Target, the molybdopterin synthase sulfur carrier subunit from Actinopolyspora: MEPERNVPTSRPEHAGGAATDSPERAPSGGVRVLVRYFAGARAAAGTAEENVEVTPAEADSGVTVSDVLRQVLAAHDARLGRVVAACSFLVDGVAVRDESTPVSDGSEVDVLPPFAGG

Starting design, a 70-residue minibinder: SPEEEELVREAREQLELLKKAYLRGKREGVEEAKKLVLEILKNQGFEEYAERNPEIRKLVEEFLKFIEKN

A model of the two together, with the target as the first chain:
């Protein structure tokens, strides 16, 4: 019975917010990272995951976990900050020893807090 | 209980992630990979819950056997 598709205001996509021909921005020294939150970090972040665009603290050094966390904390409140301080991390599914670990464009960072916090 | 089911589901999800992390990390060295995932397990604190929750205890025991076997 219905209609369907056709009146998509698809135009805006060209000028609009999805004007993320994003593909090109990542190479400007920054990367796009998928951050996934688990357990108490998920509750504190208010989402199970989000994409974060991150630029390195130092030109030419690449992006590290520390840079990702700085961007995440800037976009969230102190609740997430307190949880993240106790977290462990995976980068692309590999456990990392510290936050200076490099992160590539398209990488995933998993945020693993103490379970249940109690 | 819905709360217990959620805890078990979260534990299973995270332990599966740690198993995969171990397998990937082995490429750089088995001893290092074991240390890192065991440190994460400890930081997560599942041991406290394993004492009270048989399903979580089973998941933790299976994870430890997996790491030891590999």

The site spans target strands bearing F38, S88, L90 and L112, loop residues between D92 and R97, and the C-terminal tail around F115. Binder helix 1 lies along F38 and L90, helix 2 crosses S88, A95 and R97, and all three helices meet F115. All structures and outcomes here come from models, with no experiment behind them. Each design is compared with the reference, the best design up to that point.

V37→I is predicted to leave the binder a weaker one. Both side chains, on helix 2, only graze target A95. Binder E39 gains a salt bridge to target R97 and binder Q14 loses target F38, but these shifts do not clearly explain the decline.

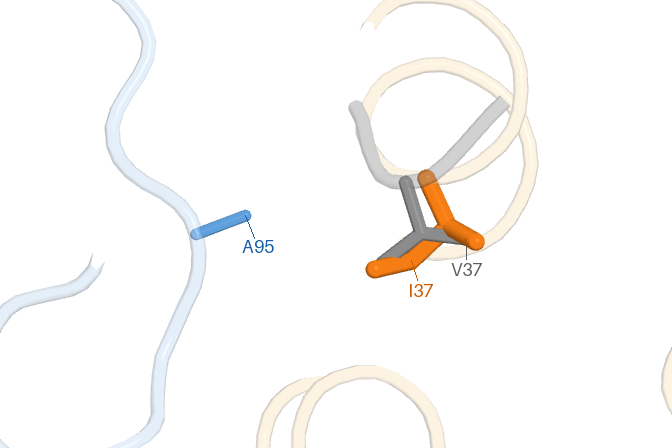
V37→I beside target A95, with the old side chain in gray, the new one in orange and target residues in blue. Dashes in these pictures mark polar contacts in a single prediction; a bond that most other predictions lack is treated as absent in the text.

The substitution I40→L is computed to be strongly destabilizing for binding. Isoleucine on helix 2 rests against target S88 and A95, whereas with leucine the binder cannot be placed reliably. The two are the same size, so the position of the branch probably matters.

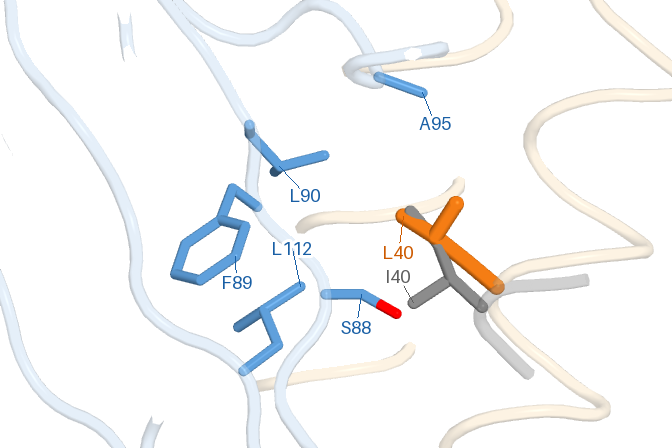
I40→L with target S88, F89, L90, A95 and L112.

In the G25→F variant, the binder's modelled hold on the target is much weaker. Glycine on helix 1 just brushes target V94, and phenylalanine leaves the binding mode uncertain. A rigid ring may be hard to accommodate against this loop.

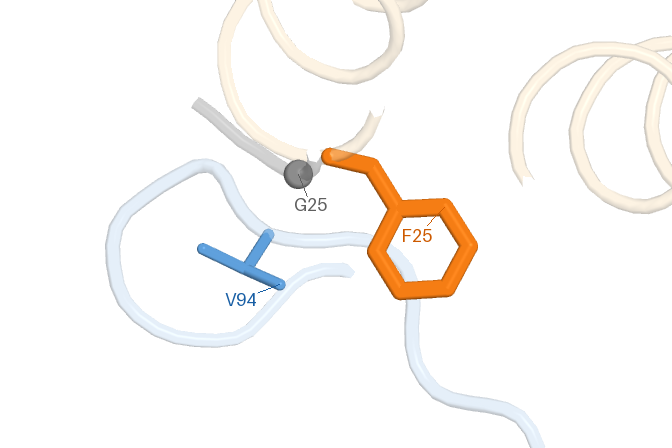
G25→F beside target V94.

If we introduce L18→Y, we see looser predicted binding. Tyrosine on helix 1 has only the faint contact with target L112 that leucine had. Binder Q14 loses target F38, and binder K35 comes near target R97, where the like charges may repel.

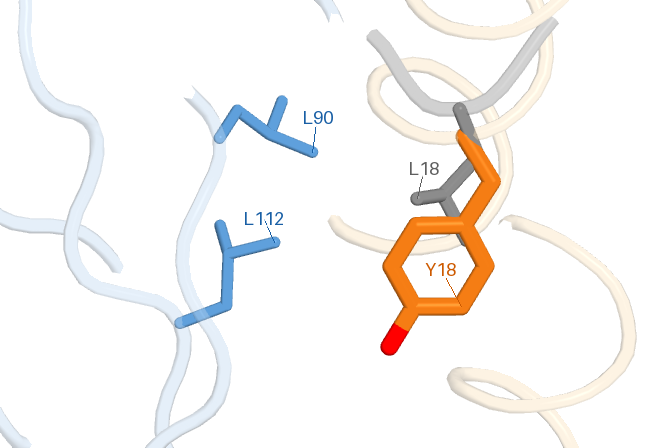
L18→Y with target L90 and L112.

For the I40→M variant, the predicted affinity declines sharply. The isoleucine contacts with target S88 and A95 give way to an arrangement too uncertain to interpret. Methionine is also hydrophobic, which suggests that this spot needs a particular shape as well.

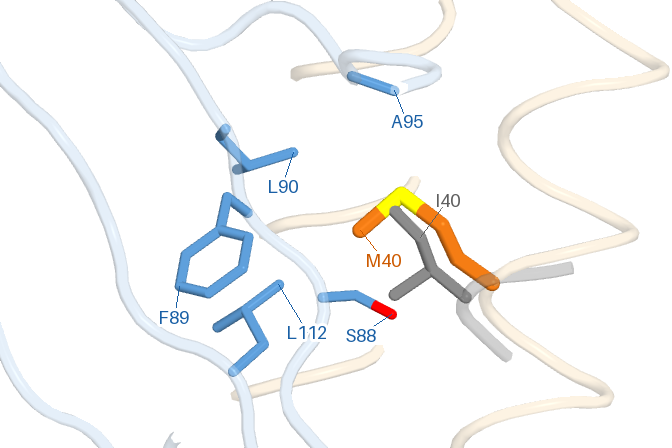
I40→M with target S88, F89, L90, A95 and L112.

The expected outcome of A21→I is a large loss of binding. Alanine on helix 1 sits against target L90, and with isoleucine no dependable complex emerges. The bulkier side chain probably keeps the helix from lying close to the strand.

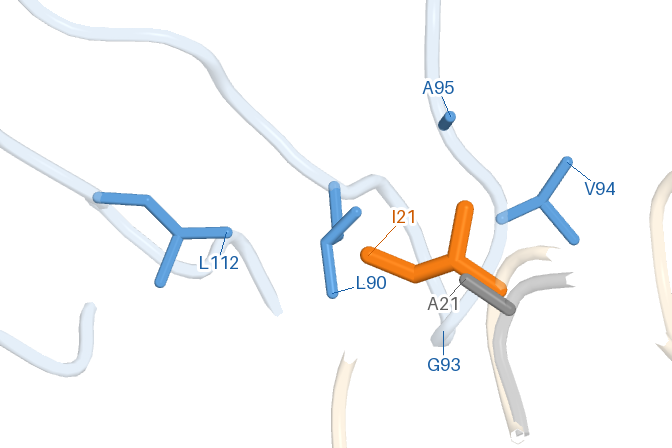
A21→I, laid onto the earlier design's pose, with target L90, G93, V94, A95 and L112.

G25→Q gives a stronger binder in the prediction. Where glycine hardly reached target V94, glutamine lies against V94 and A95 and hydrogen-bonds to the A95 backbone. Binder E10 also gains target A39, while binder Q14, A21 and L36 lose target F38, L90 and A95, respectively. A flexible side chain with an amide tip seems to suit the loop's exposed backbone. This design becomes the reference.

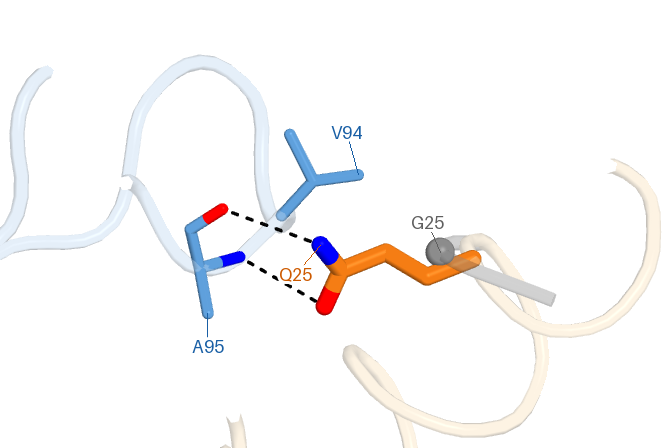
G25→Q with target V94 and A95.

L36→D is modelled as stabilizing for binding. Leucine on helix 2 simply leans on target R97. Aspartate keeps that contact, adds a salt bridge to the arginine and also touches target A95. Pairing the positive charge is the likely benefit, and D36 joins Q25 in the reference.

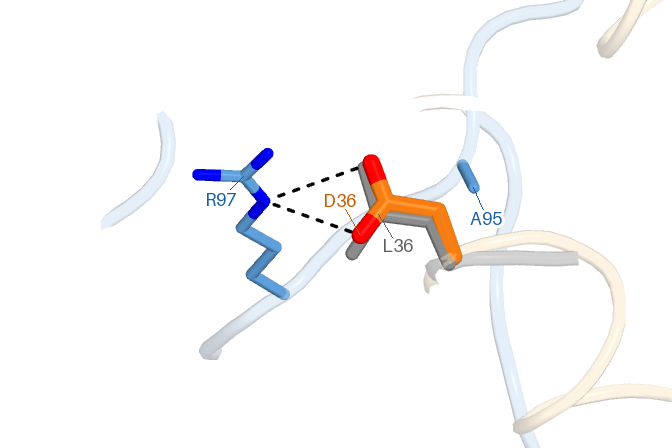
L36→D with target A95 and R97.

With R52→L, the binder's computed hold is essentially unchanged. Neither side chain at this helix 3 position keeps a lasting contact with the target. Binder Y49 loses its hydrogen bond to the target A116 backbone at no evident cost, and the reference keeps R52.

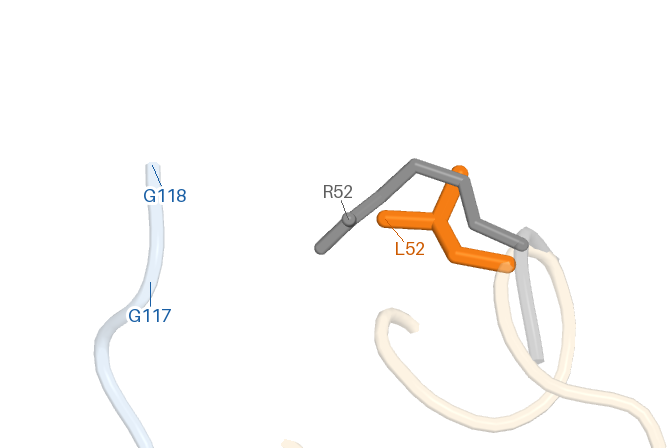
R52→L with target G117 and G118.

Introducing I40→Q loosens predicted binding. Glutamine retains isoleucine's contacts with target S88 and A95 and adds a hydrogen bond to the target F89 backbone, while binder E32 gains a salt bridge to target R97. These additions apparently cannot replace the fit of isoleucine, the only side chain tried here that branches at its β-carbon.

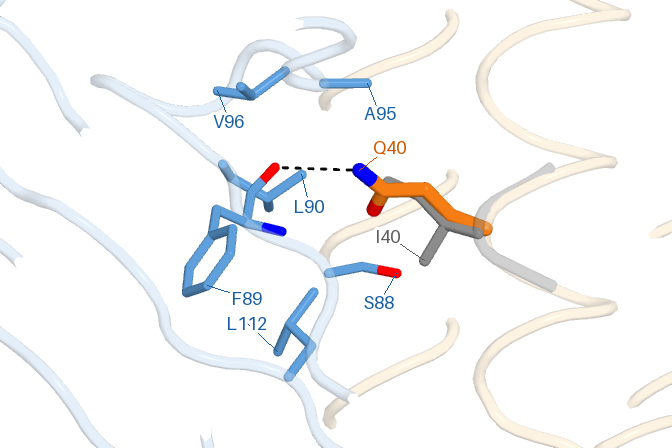
I40→Q with target S88, F89, L90, A95, V96 and L112.

For R24→P, the modelled affinity falls steeply. Arginine lies along target G93 and V94, while proline makes no persistent contact. Proline also lacks the backbone NH that a helix uses for hydrogen bonding, so it may distort helix 1 as well.

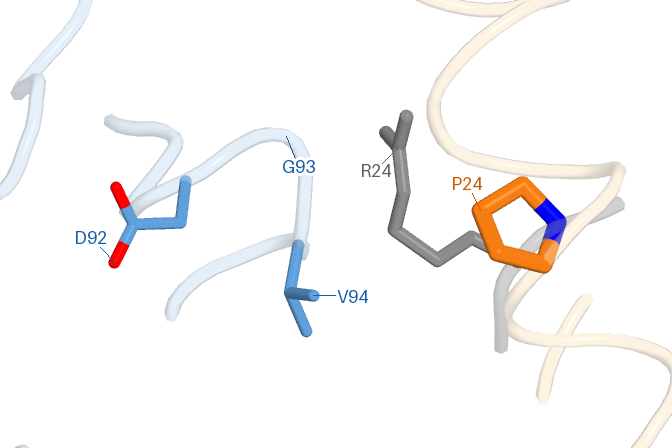
R24→P with target D92, G93 and V94.

The computed outcome of L18→M is a loss of binding. Like leucine, methionine only skims target L112. Binder L17 gains target L90 and D110 and binder A21 gains target G93, but binder D36 loses its packing against target R97 and binder I40 loses target A95. Since tyrosine also fares worse, L18 may help position the helices.

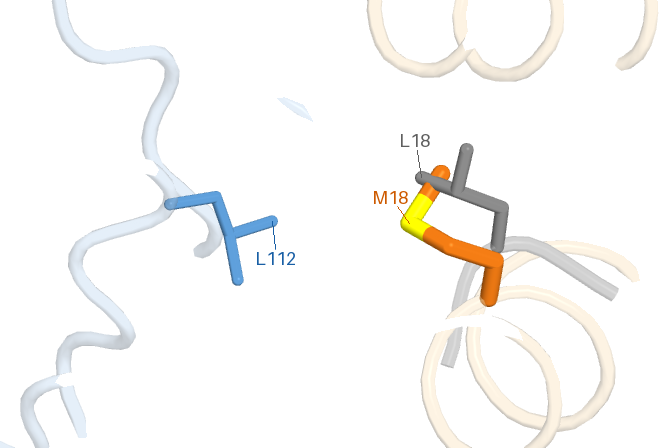
L18→M beside target L112.

Y49→S is expected to leave the binder about equally good. Tyrosine on helix 3 contacts target F115 and A116 and hydrogen-bonds to the A116 backbone, whereas serine retains just a light touch on F115. These contacts seem to contribute little, though the reference keeps Y49.

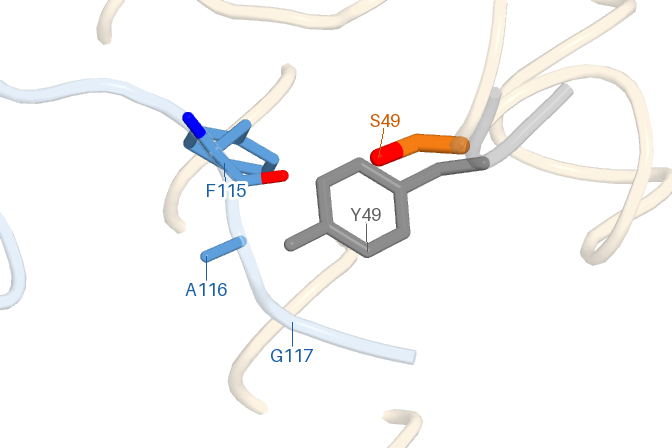
Y49→S with target F115, A116 and G117.

E10→I is strongly destabilizing for predicted binding. Glutamate on helix 1 touches target A39 and F115 and hydrogen-bonds to the A39 backbone; isoleucine keeps only F115. Binder Y49 also loses its bond to target A116, but that appears harmless in other designs, so losing the polar link to A39 is the likelier cause.

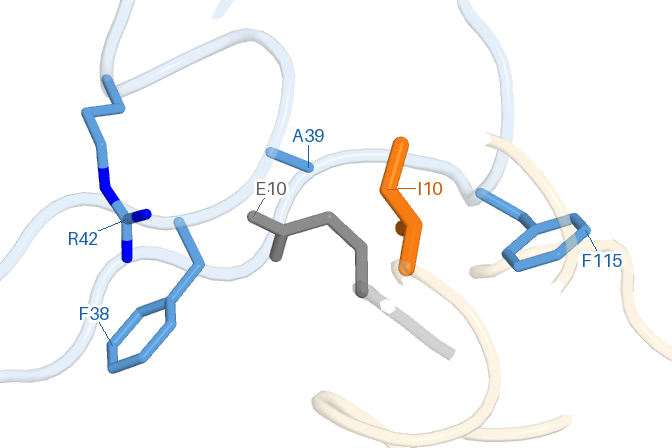
E10→I with target F38, A39, R42 and F115.

In the Q44→L variant, the binder's predicted hold is stronger. Both residues, on helix 2, form a main-chain hydrogen bond with target F115, but leucine also nestles against target L112, P113 and P114. Covering this nonpolar patch plausibly drives the gain. Binder Q14 adds a hydrogen bond to the target P113 backbone and binder E32 a salt bridge to target R97, while binder E10 and Y49 lose their packing with target F115 and A116, respectively. L44 enters the reference.

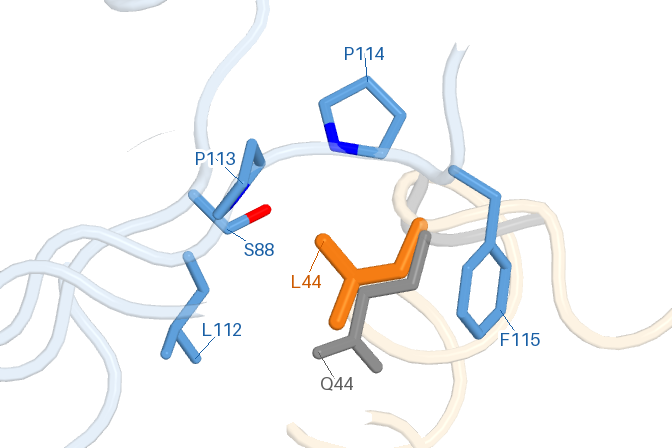
Q44→L with target S88, L112, P113, P114 and F115.

If we introduce Q25→F, modelled binding becomes much looser. Phenylalanine touches target V94 and A95 but cannot make glutamine's hydrogen bond to the A95 backbone. Binder Q14 and R24 lose their bonds to the target P113 and G93 backbones, and binder L44 loses P113. New contacts from binder Q14, Y49 and I56 to target F38, A116 and F115 do not compensate. Because phenylalanine also ranks far below glycine, the ring itself is probably a poor fit.

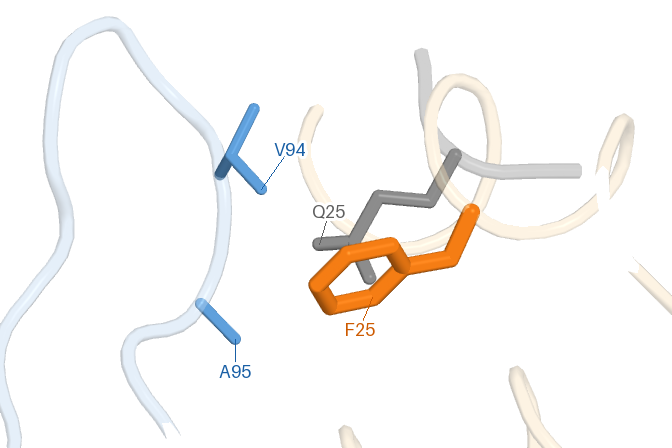
Q25→F with target V94 and A95.

The best design combines G25→Q, L36→D and Q44→L. It is predicted to bind far better than the start, with a confidently modelled interface.

Final design: SPEEEELVREAREQLELLKKAYLRQKREGVEEAKKDVLEILKNLGFEEYAERNPEIRKLVEEFLKFIEKN

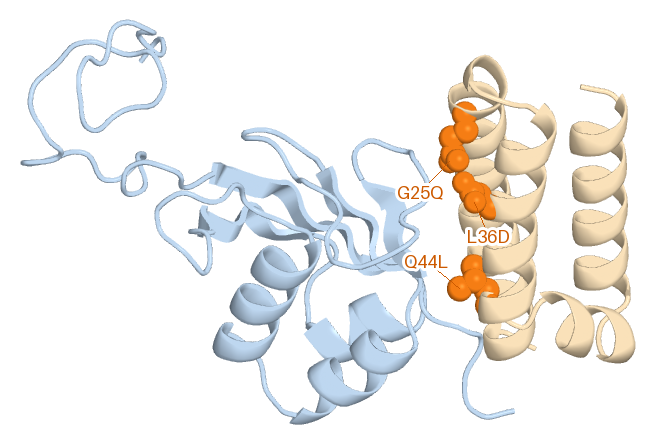
The whole final complex, with the target pale blue, the binder pale orange and side chains that differ from the start as orange spheres.

The predictions favor a closely fitted nonpolar center: binder I40 against target S88 and A95, and binder L44 against target L112, P113 and P114. In the final model, binder L7, A11, F46 and Y49 surround target F115, and binder L17 meets target F38. Around this center, the models prefer polar side chains: binder Q25 for the target A95 backbone, binder R24 along target G93 and V94, binder E10 beside target A39, and an acid at binder position 36, which joins E32 in pairing with target R97.

On the binder, the predictions argue against replacing I40 with leucine, methionine or glutamine, and against phenylalanine at 25, proline at 24 or isoleucine at 10. They also favor keeping A21 small and leaving L18 and V37 as they are, despite their slight contact with the target. Binder positions 49 and 52 tolerate the substitutions tried.